# Editing a nanobody against a UPF0033 domain-containing protein

The target, a UPF0033 domain-containing protein from Actinomycetota: MSVLDCRGQRCPLPVIALARRLPEVEVGEVVRVLADDPAAANDIPAWCRMRGQEYLGATEVDGSPAFDVRRVS

The starting nanobody, numbered sequentially along its chain: QVQLVESGGGLVQAGGSLRLSCAASGSIASFNGLGWYRQAPGKQRELVAVIFSSGILEYADSVEGRSTISSDNAKNTVYLQLSSLKPEDTAVYYCNALRLLTRRGRDYDKYWGQGTQVTVSS

A model of the two together, with the target as the first chain:
Amino acid sequence: MSVLDCRGQRCPLPVIALARRLPEVEVGEVVRVLADDPAAANDIPAWCRMRGQEYLGATEVDGSPAFDVRRVS
Amino acid sequence: QVQLVESGGGLVQAGGSLRLSCAASGSIASFNGLGWYRQAPGKQRELVAVIFSSGILEYADSVEGRSTISSDNAKNTVYLQLSSLKPEDTAVYYCNALRLLTRRGRDYDKYWGQGTQVTVSS
């Protein structure tokens, strides 16, 4: 699992960071995005659906929202 | 039920420009993602550009710097401006719209247009 810390970043930065990181991990690996901008809760799932990547869901890590994405291509 | 209809395709010479339009039968303001895809013969459909409801724009590397996506909510229309066109841009271009159905993003609707042909001659 690769952790991408985007806390304190506003839209569009968390999605841009995810888009840059995801090709760098192996296919099948999970990237966990930490993001506290409320827009991330919609942007990250929408990005996954538009890019054909797997959105695994949201969780909380140390009081911060986290979004798990699996690279599938 | 939302219908998407692309227009503005055609034959254009290399180096030229073209503006594609996608008219929606309903409000586009409700979609979480609006985008353009293309499919060249013998190739998989690929993303060209997307605009998210948050205002984020994302472009494929192959068209970055040569394309602009925009939307007009009052007209329920999404645009793709293509410039400095190359023969490898020849493809059917599809409009796509995505709406998340739950706050967790597991359920969604995805709508496709019928496509518009773009042919770039040398």
């Amino acid at each position: 699992m690769s952790v991408l810390d985007c806390r304190g970043q506003r839209c569009p930065l968390p999605v841009i960071a995810l888009a840059r990181r995801l090709p760098e991990v192996e296919v099948g690996e999970v990237v966990r995005v930490l993001a506290d901008d409320p827009a991330a809760a919609n942007d990250i799932p929408a990005w996954c659906r538009m890019r054909g990547q797997e959105y695994l869901g949201a969780t909380e890590v140390d009081g911060s929202p986290a979004f798990d994405v699996r690279r599938v291509s | 039920q939302v219908q998407l209809v692309e227009s503005g395709g055609g034959l254009v010479q290399a180096g030229g420009s073209l503006r594609l339009s996608c008219a929606a039968s309903g409000s586009i303001a409700s979609f979480n993602g609006l985008g353009w895809y293309r499919q060249a013969p013998g190739k998989q459909r690929e993303l060209v550009a997307v605009i998210f409801s948050s205002g984020i724009l994302e472009y494929a590397d192959s068209v970055e710097g040569r394309s602009t996506i925009s939307s007009d909510n009052a007209k329920n229309t999404v645009y793709l401006q293509l410039s400095s066109l190359k023969p490898e841009d020849t493809a059917v271009y599809y409009c796509n719209a995505l709406r998340l159905l739950t706050r967790r993003g597991r359920d969604y609707d995805k709508y496709w247009g019928q496509g518009t042909q773009v042919t770039v001659s040398s």

Every structure and outcome here is a computed prediction, and none comes from an experiment.

## Step 1: F52K

If I introduce F52K, does predicted binding go down?

Result: Yes, it drops. The binder's Phe52, in CDR2, rests against the target's helical residues Ala46, Trp47 and Met50. With lysine, the binder cannot be placed reliably. A charged, flexible side chain is probably a poor substitute for a ring on this nonpolar patch.

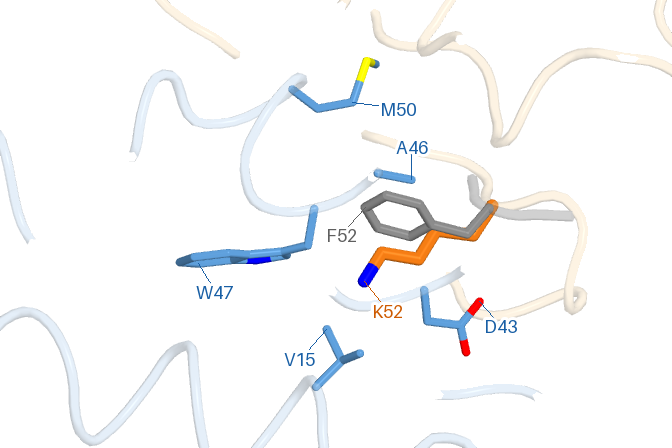
F52K overlaid on the earlier pose near target Ala46, Trp47 and Met50, with the old side chain gray, the new one orange and target residues blue. Dashes in these pictures mark polar contacts in a single prediction; the text goes by what most predictions agree on, which may be fewer bonds.

## Step 2: G35R

What is your verdict on G35R: a help, a hindrance, or neither for predicted binding?

Result: A hindrance. The binder's Gly35, in CDR1, only grazes the target's Met50, and the arginine variant yields no dependable pose. There may be too little room here for a long, charged side chain.

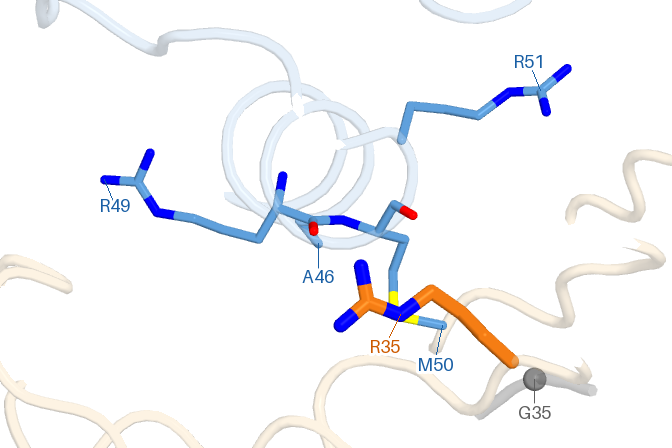
G35R overlaid on the earlier pose, near target Arg49, Met50 and Arg51.

## Step 3: L98I

Does L98I sacrifice predicted binding strength?

Result: Yes, strength is sacrificed. The binder's Leu98, in CDR3, nestles against the target's Ala46, Arg49 and Met50. Isoleucine is similarly hydrophobic but branches nearer the backbone, and with it the pose becomes uncertain. Shape seems to matter here.

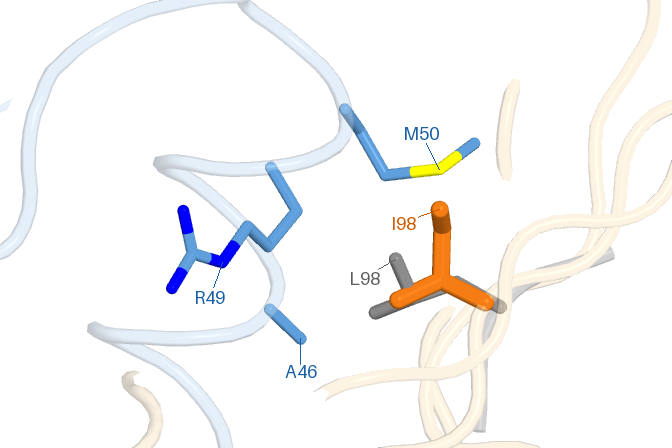
L98I beside target Ala46, Arg49 and Met50.

## Step 4: E58M

Evaluate E58M: is the predicted binder better, worse, or equivalent?

Result: Worse. The binder's Glu58, in CDR2, forms a hydrogen bond with the target's Trp47 and a salt bridge with its Arg51. Methionine has no carboxylate to make those bonds, which may be why no convincing pose emerges.

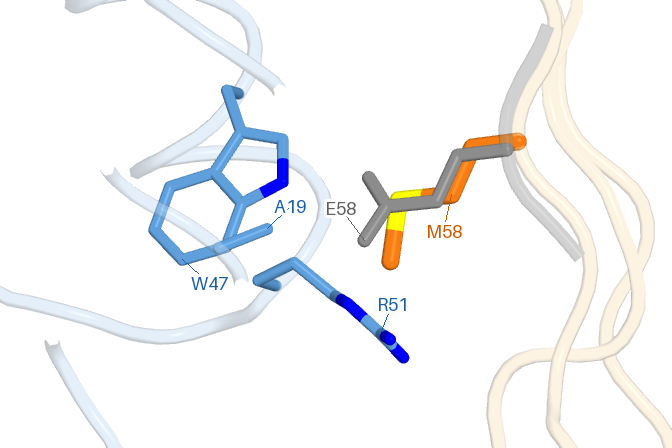
E58M overlaid on the earlier pose, near target Trp47 and Arg51.

## Step 5: E58K

Could you assess whether E58K makes a better or a worse binder in the model?

Result: A worse binder. Lysine would put a positive charge where the binder's glutamate pairs with the target's positive Arg51. The pose is unreliable, but methionine shows that repulsion need not be the cause: losing the carboxylate may be enough.

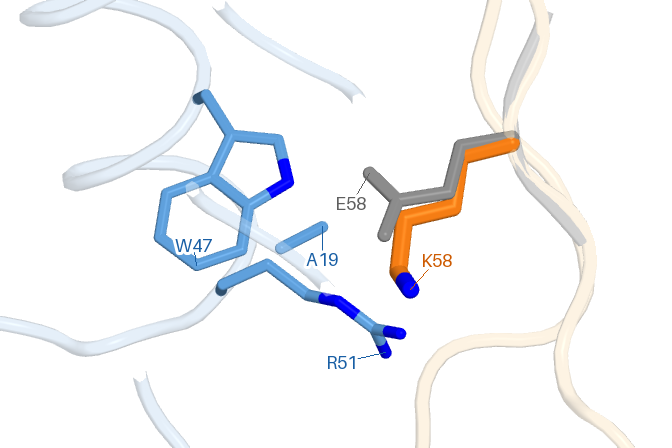
E58K overlaid on the earlier pose, near target Trp47 and Arg51.

## Step 6: E58I

Does E58I weaken or strengthen the binder's predicted grip?

Result: It weakens it, and the placement is again uncertain. Like methionine and lysine, isoleucine cannot reproduce the glutamate's bonds to the target's Trp47 and Arg51. The starting design remains the incumbent, the best design so far.

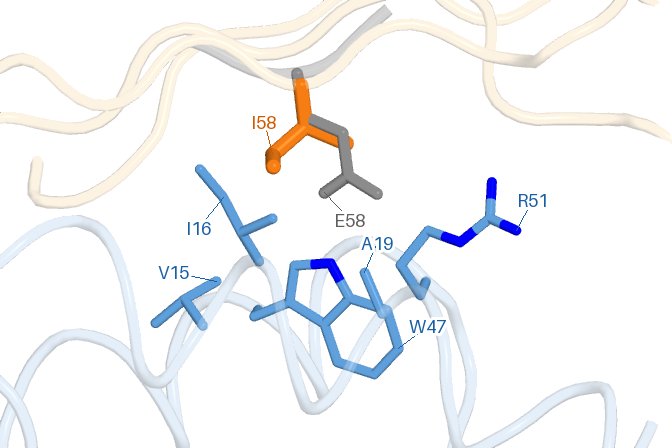
E58I with target Ala19, Trp47 and Arg51.

## Step 7: I56F

If I introduce I56F, does predicted binding go down?

Result: No, it goes up by a large margin. The binder's Ile56, in CDR2, touches the target's Cys11, Pro12 and Val15. Phenylalanine gives up Cys11, keeps Pro12 and Val15, and reaches Ile16, Ala19 and Trp47. The broad ring plausibly covers more of this hydrophobic surface. I56F joins the incumbent.

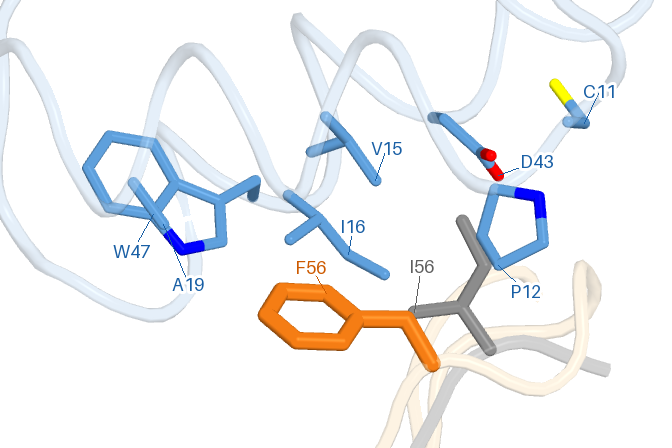
I56F among target Pro12, Val15, Ile16, Ala19 and Trp47.

## Step 8: F52Y

Would you call F52Y a help, a hindrance, or neither for predicted binding?

Result: A help. Tyrosine keeps the ring's contacts with the target's Ala46, Trp47 and Met50, and its hydroxyl shows no new hydrogen bond. Elsewhere, the backbone of the binder's Arg106 gains a hydrogen bond to the target's Arg49, while the binder's Phe56 leaves the target's Trp47. These shifts do not clearly explain the gain. F52Y is carried forward.

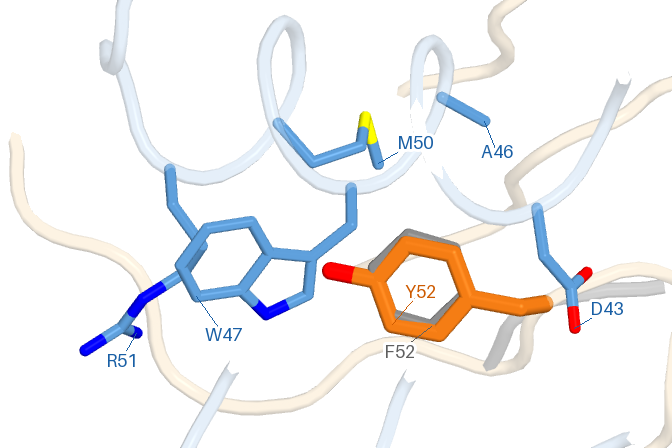
F52Y beside target Ala46, Trp47 and Met50.

## Step 9: F56M

Does F56M sacrifice modelled binding strength?

Result: Yes, strength is lost. Methionine still touches the target's Pro12 and Val15 but misses Ile16 and Ala19, and the binder's Ser54 slips off Pro12. A flexible chain may fit this surface less snugly than a rigid ring.

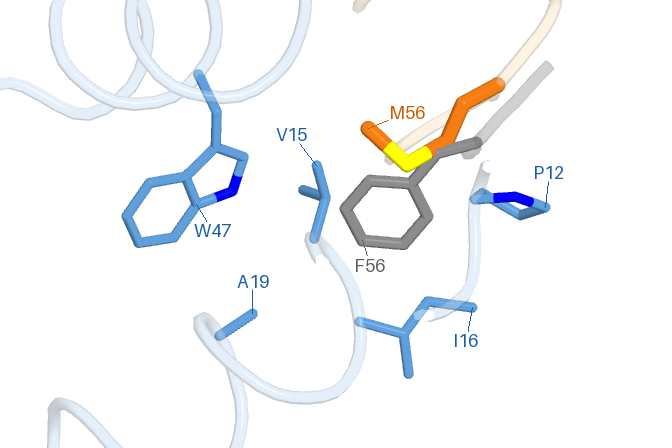
F56M with target Pro12, Val15, Ile16 and Ala19.

## Step 10: F56I

Evaluate F56I: better, worse, or equivalent in predicted binding?

Result: About equivalent. Isoleucine keeps the target's Pro12 and Val15 and trades Ile16 and Ala19 for Cys11 and Asp43, while the binder's Ser54 loses its contact with Pro12.

This reverses the edit from step 7 without undoing its large predicted gain. The binder now carries Tyr52, so the ring's advantage may depend on its neighbors, though the contacts do not show how. The incumbent keeps Phe56.

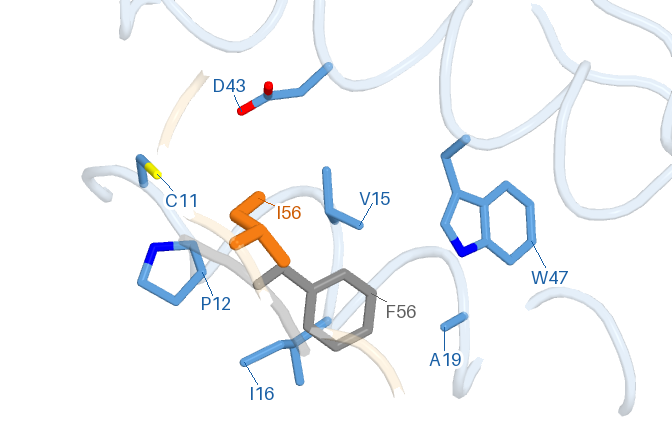
F56I among target Cys11, Pro12, Val15 and Asp43.

## Step 11: L100K

Could you assess whether L100K gives a better or a worse predicted binder?

Result: A much worse binder. The binder's Leu100, in CDR3, lies against the target's Asn42 and Pro45, whereas lysine finds no lasting contact. The binder's Tyr108 now reaches the target's Pro45, and its Lys110 presses against the like-charged target Arg49. Ser54, Phe56 and Arg106 of the binder also lose contacts. Leucine probably acts as a hydrophobic anchor that steadies the wider interface.

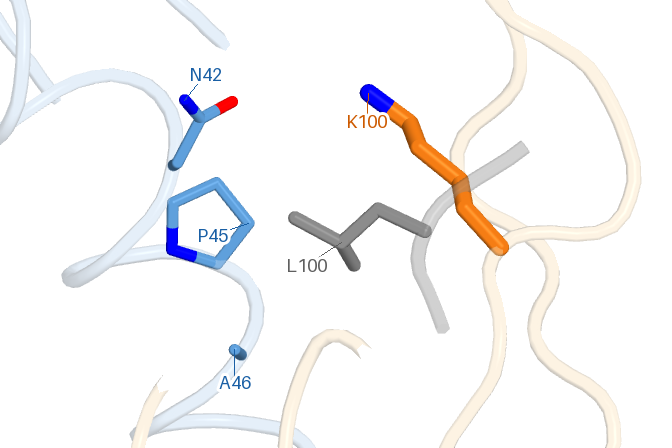
L100K near target Asn42, Pro45 and Ala46.

## Step 12: F56S

Is F56S expected to weaken or strengthen the binder's grip?

Result: To weaken it. Serine keeps the target's Pro12 and adds a hydrogen bond to Asp43, but gives up Val15, Ile16 and Ala19. The binder's Tyr52, Ser54 and Glu58 also lose packing against the target's Met50, Pro12 and Arg51, respectively. The new polar bond apparently cannot make up for the lost hydrophobic cover.

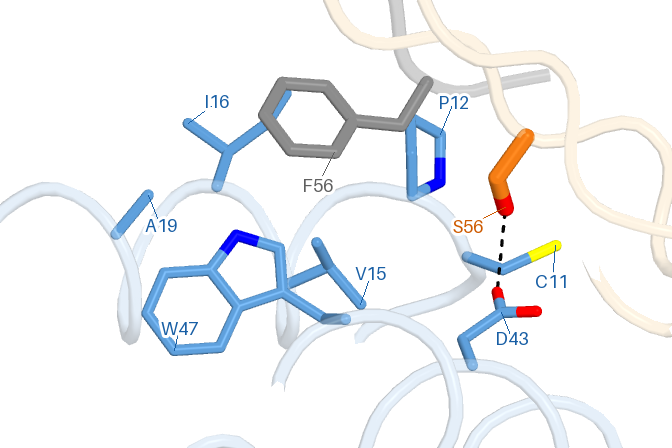
F56S with target Pro12, Val15 and Asp43.

## Step 13: R106F

If I introduce R106F, does computed binding go down?

Result: No, it goes up. The binder's Arg106, in CDR3, engages the target only through a backbone hydrogen bond to Arg49. Phenylalanine loses that bond but lies along the target's strand residues Tyr55, Leu56 and Gly57. The likely benefit is that a flat, nonpolar side chain extends the interface onto this strand. R106F joins the incumbent.

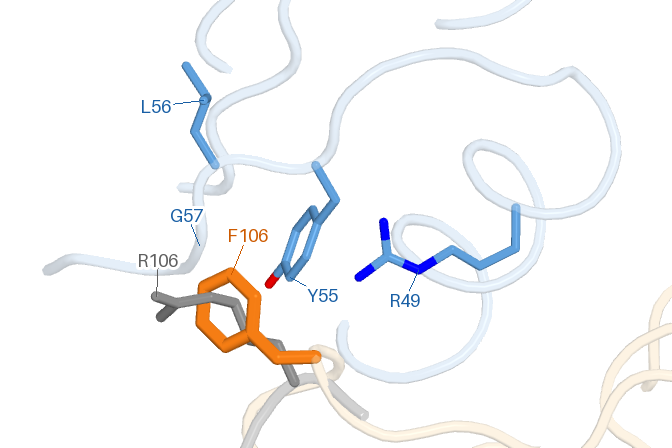
R106F beside target Arg49, Tyr55, Leu56 and Gly57.

## Step 14: R104S

What is your verdict on R104S for predicted binding: a help, a hindrance, or neither?

Result: Neither, really. Arginine and serine at this CDR3 position both just brush the target's Tyr55, so the long, charged side chain seems to add little. The binder's Leu98 loses contact with the target's Met50 at no evident cost. The incumbent keeps Arg104.

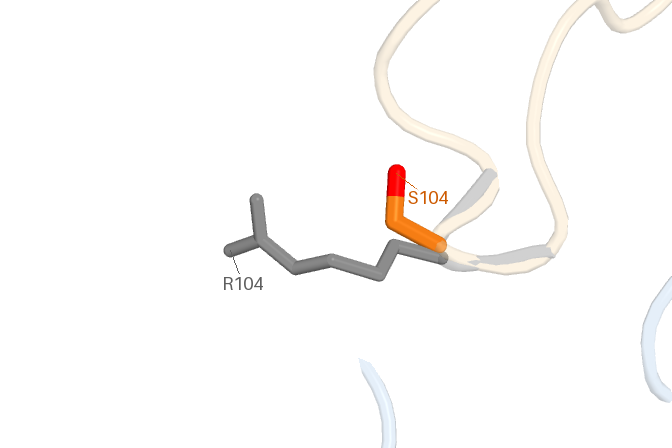
R104S, with no target residue close enough to be drawn.

## Step 15: T102S

Does T102S sacrifice predicted binding strength?

Result: No, strength is essentially preserved. Neither threonine nor serine at this position in the binder's CDR3 stays in touch with the target, so removing a methyl group probably changes little. The edit is not kept.

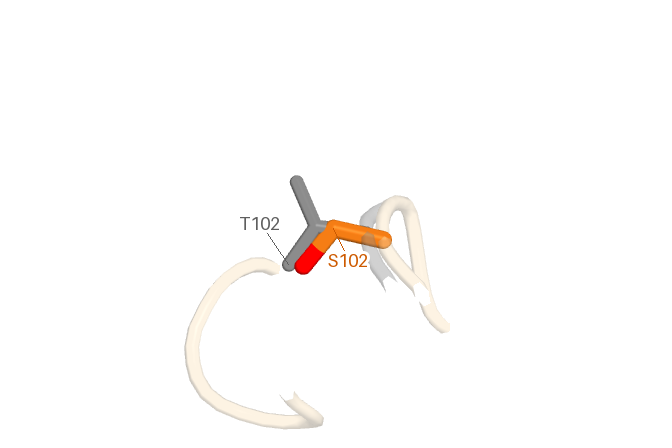
T102S, with no target residue near enough to appear.

## Step 16: L57I

Evaluate L57I: is the modelled binder better, worse, or equivalent?

Result: About equivalent. The binder's Leu57 sits between two CDR2 residues that engage the target, yet it makes no sustained contact, and neither does isoleucine. The same swap lowers predicted binding at Leu98, presumably because that side chain has to fit the target. The incumbent keeps Leu57.

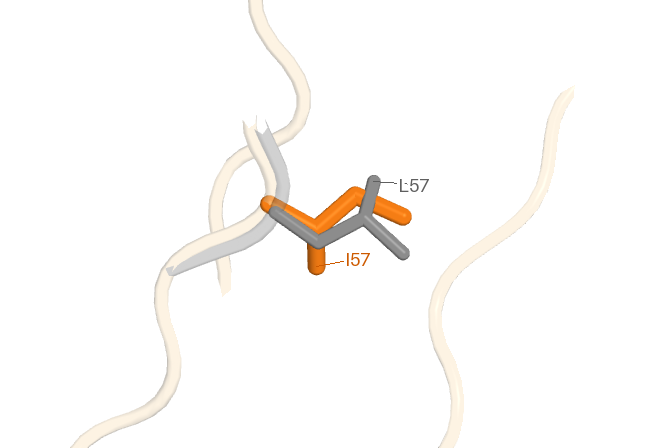
L57I, with no target residue within drawing range.

## Step 17: G105R

Could you assess whether G105R is predicted to make a better or a worse binder?

Result: A worse binder. The binder's Gly105, in CDR3, hydrogen-bonds through its backbone to the target's Arg49. Arginine retains that bond, adds a salt bridge to the target's Glu54 and leans on its Tyr55 and Leu56. However, the binder's Phe106 loses Tyr55, its Ser54 loses Pro12 and its Phe56 loses Ala19. The new side chain may compete with Phe106 and shift the binder, costing more than it adds. The incumbent keeps Gly105.

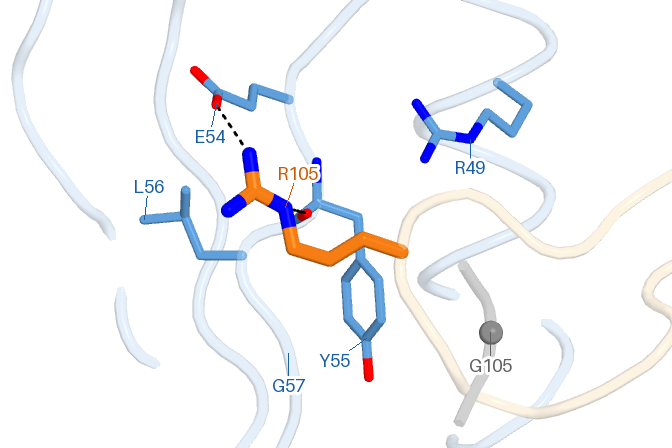
G105R near target Arg49, Glu54, Tyr55 and Leu56, with the old binder overlaid on the new pose.

## The final design: F52Y/I56F/R106F

The best design overall carries F52Y/I56F/R106F. It is predicted to bind far better than the starting nanobody, and its interface is modelled with confidence.

Its sequence: QVQLVESGGGLVQAGGSLRLSCAASGSIASFNGLGWYRQAPGKQRELVAVIYSSGFLEYADSVEGRSTISSDNAKNTVYLQLSSLKPEDTAVYYCNALRLLTRRGFDYDKYWGQGTQVTVSS

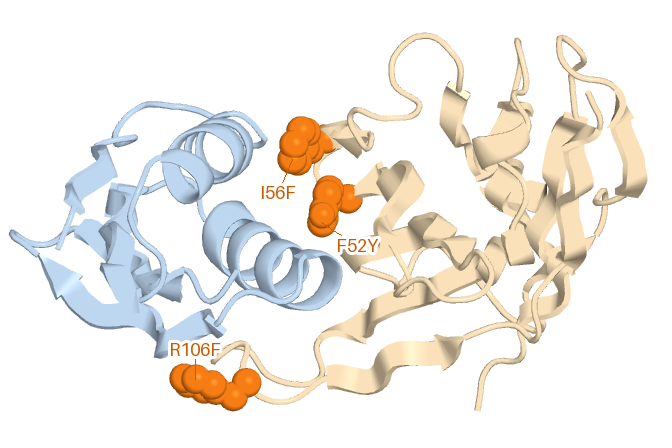
The whole final complex, with the target pale blue, the binder pale orange and the side chains of F52Y/I56F/R106F as orange spheres.

## What does this target want from a binder?

The predictions favor nonpolar cover for the target's helix around Ala46, Trp47 and Met50. That means an aromatic ring at binder position 52, with tyrosine ahead of phenylalanine, and leucine at 98. Leucine at 100 covers the target's Asn42 and Pro45. Beside this hydrophobic core, glutamate at 58 is favored for bonding to the target's Trp47 and Arg51.

At the edges, the predictions favor phenylalanine at binder position 56, against the target's Pro12 and Val15, although isoleucine does about as well once Tyr52 is present. Phenylalanine at 106 reaches the target's strand from Tyr55 to Gly57.

Other modelled contacts are untested by edits. The binder's Tyr37 and Val50 meet the target's Met50, its Leu47 meets Arg51, its Ser54 bonds to Asp43, and its Tyr108 and Lys110 engage Arg49.

The predictions argue against lysine at binder positions 52 and 100, arginine in place of Gly35 or Gly105, isoleucine at 98, methionine or serine at 56, and methionine, lysine or isoleucine at 58. Positions 57, 102 and 104 tolerate the swaps tried. A new hydrogen bond or salt bridge is no guarantee of better predicted binding when existing packing is lost along with it.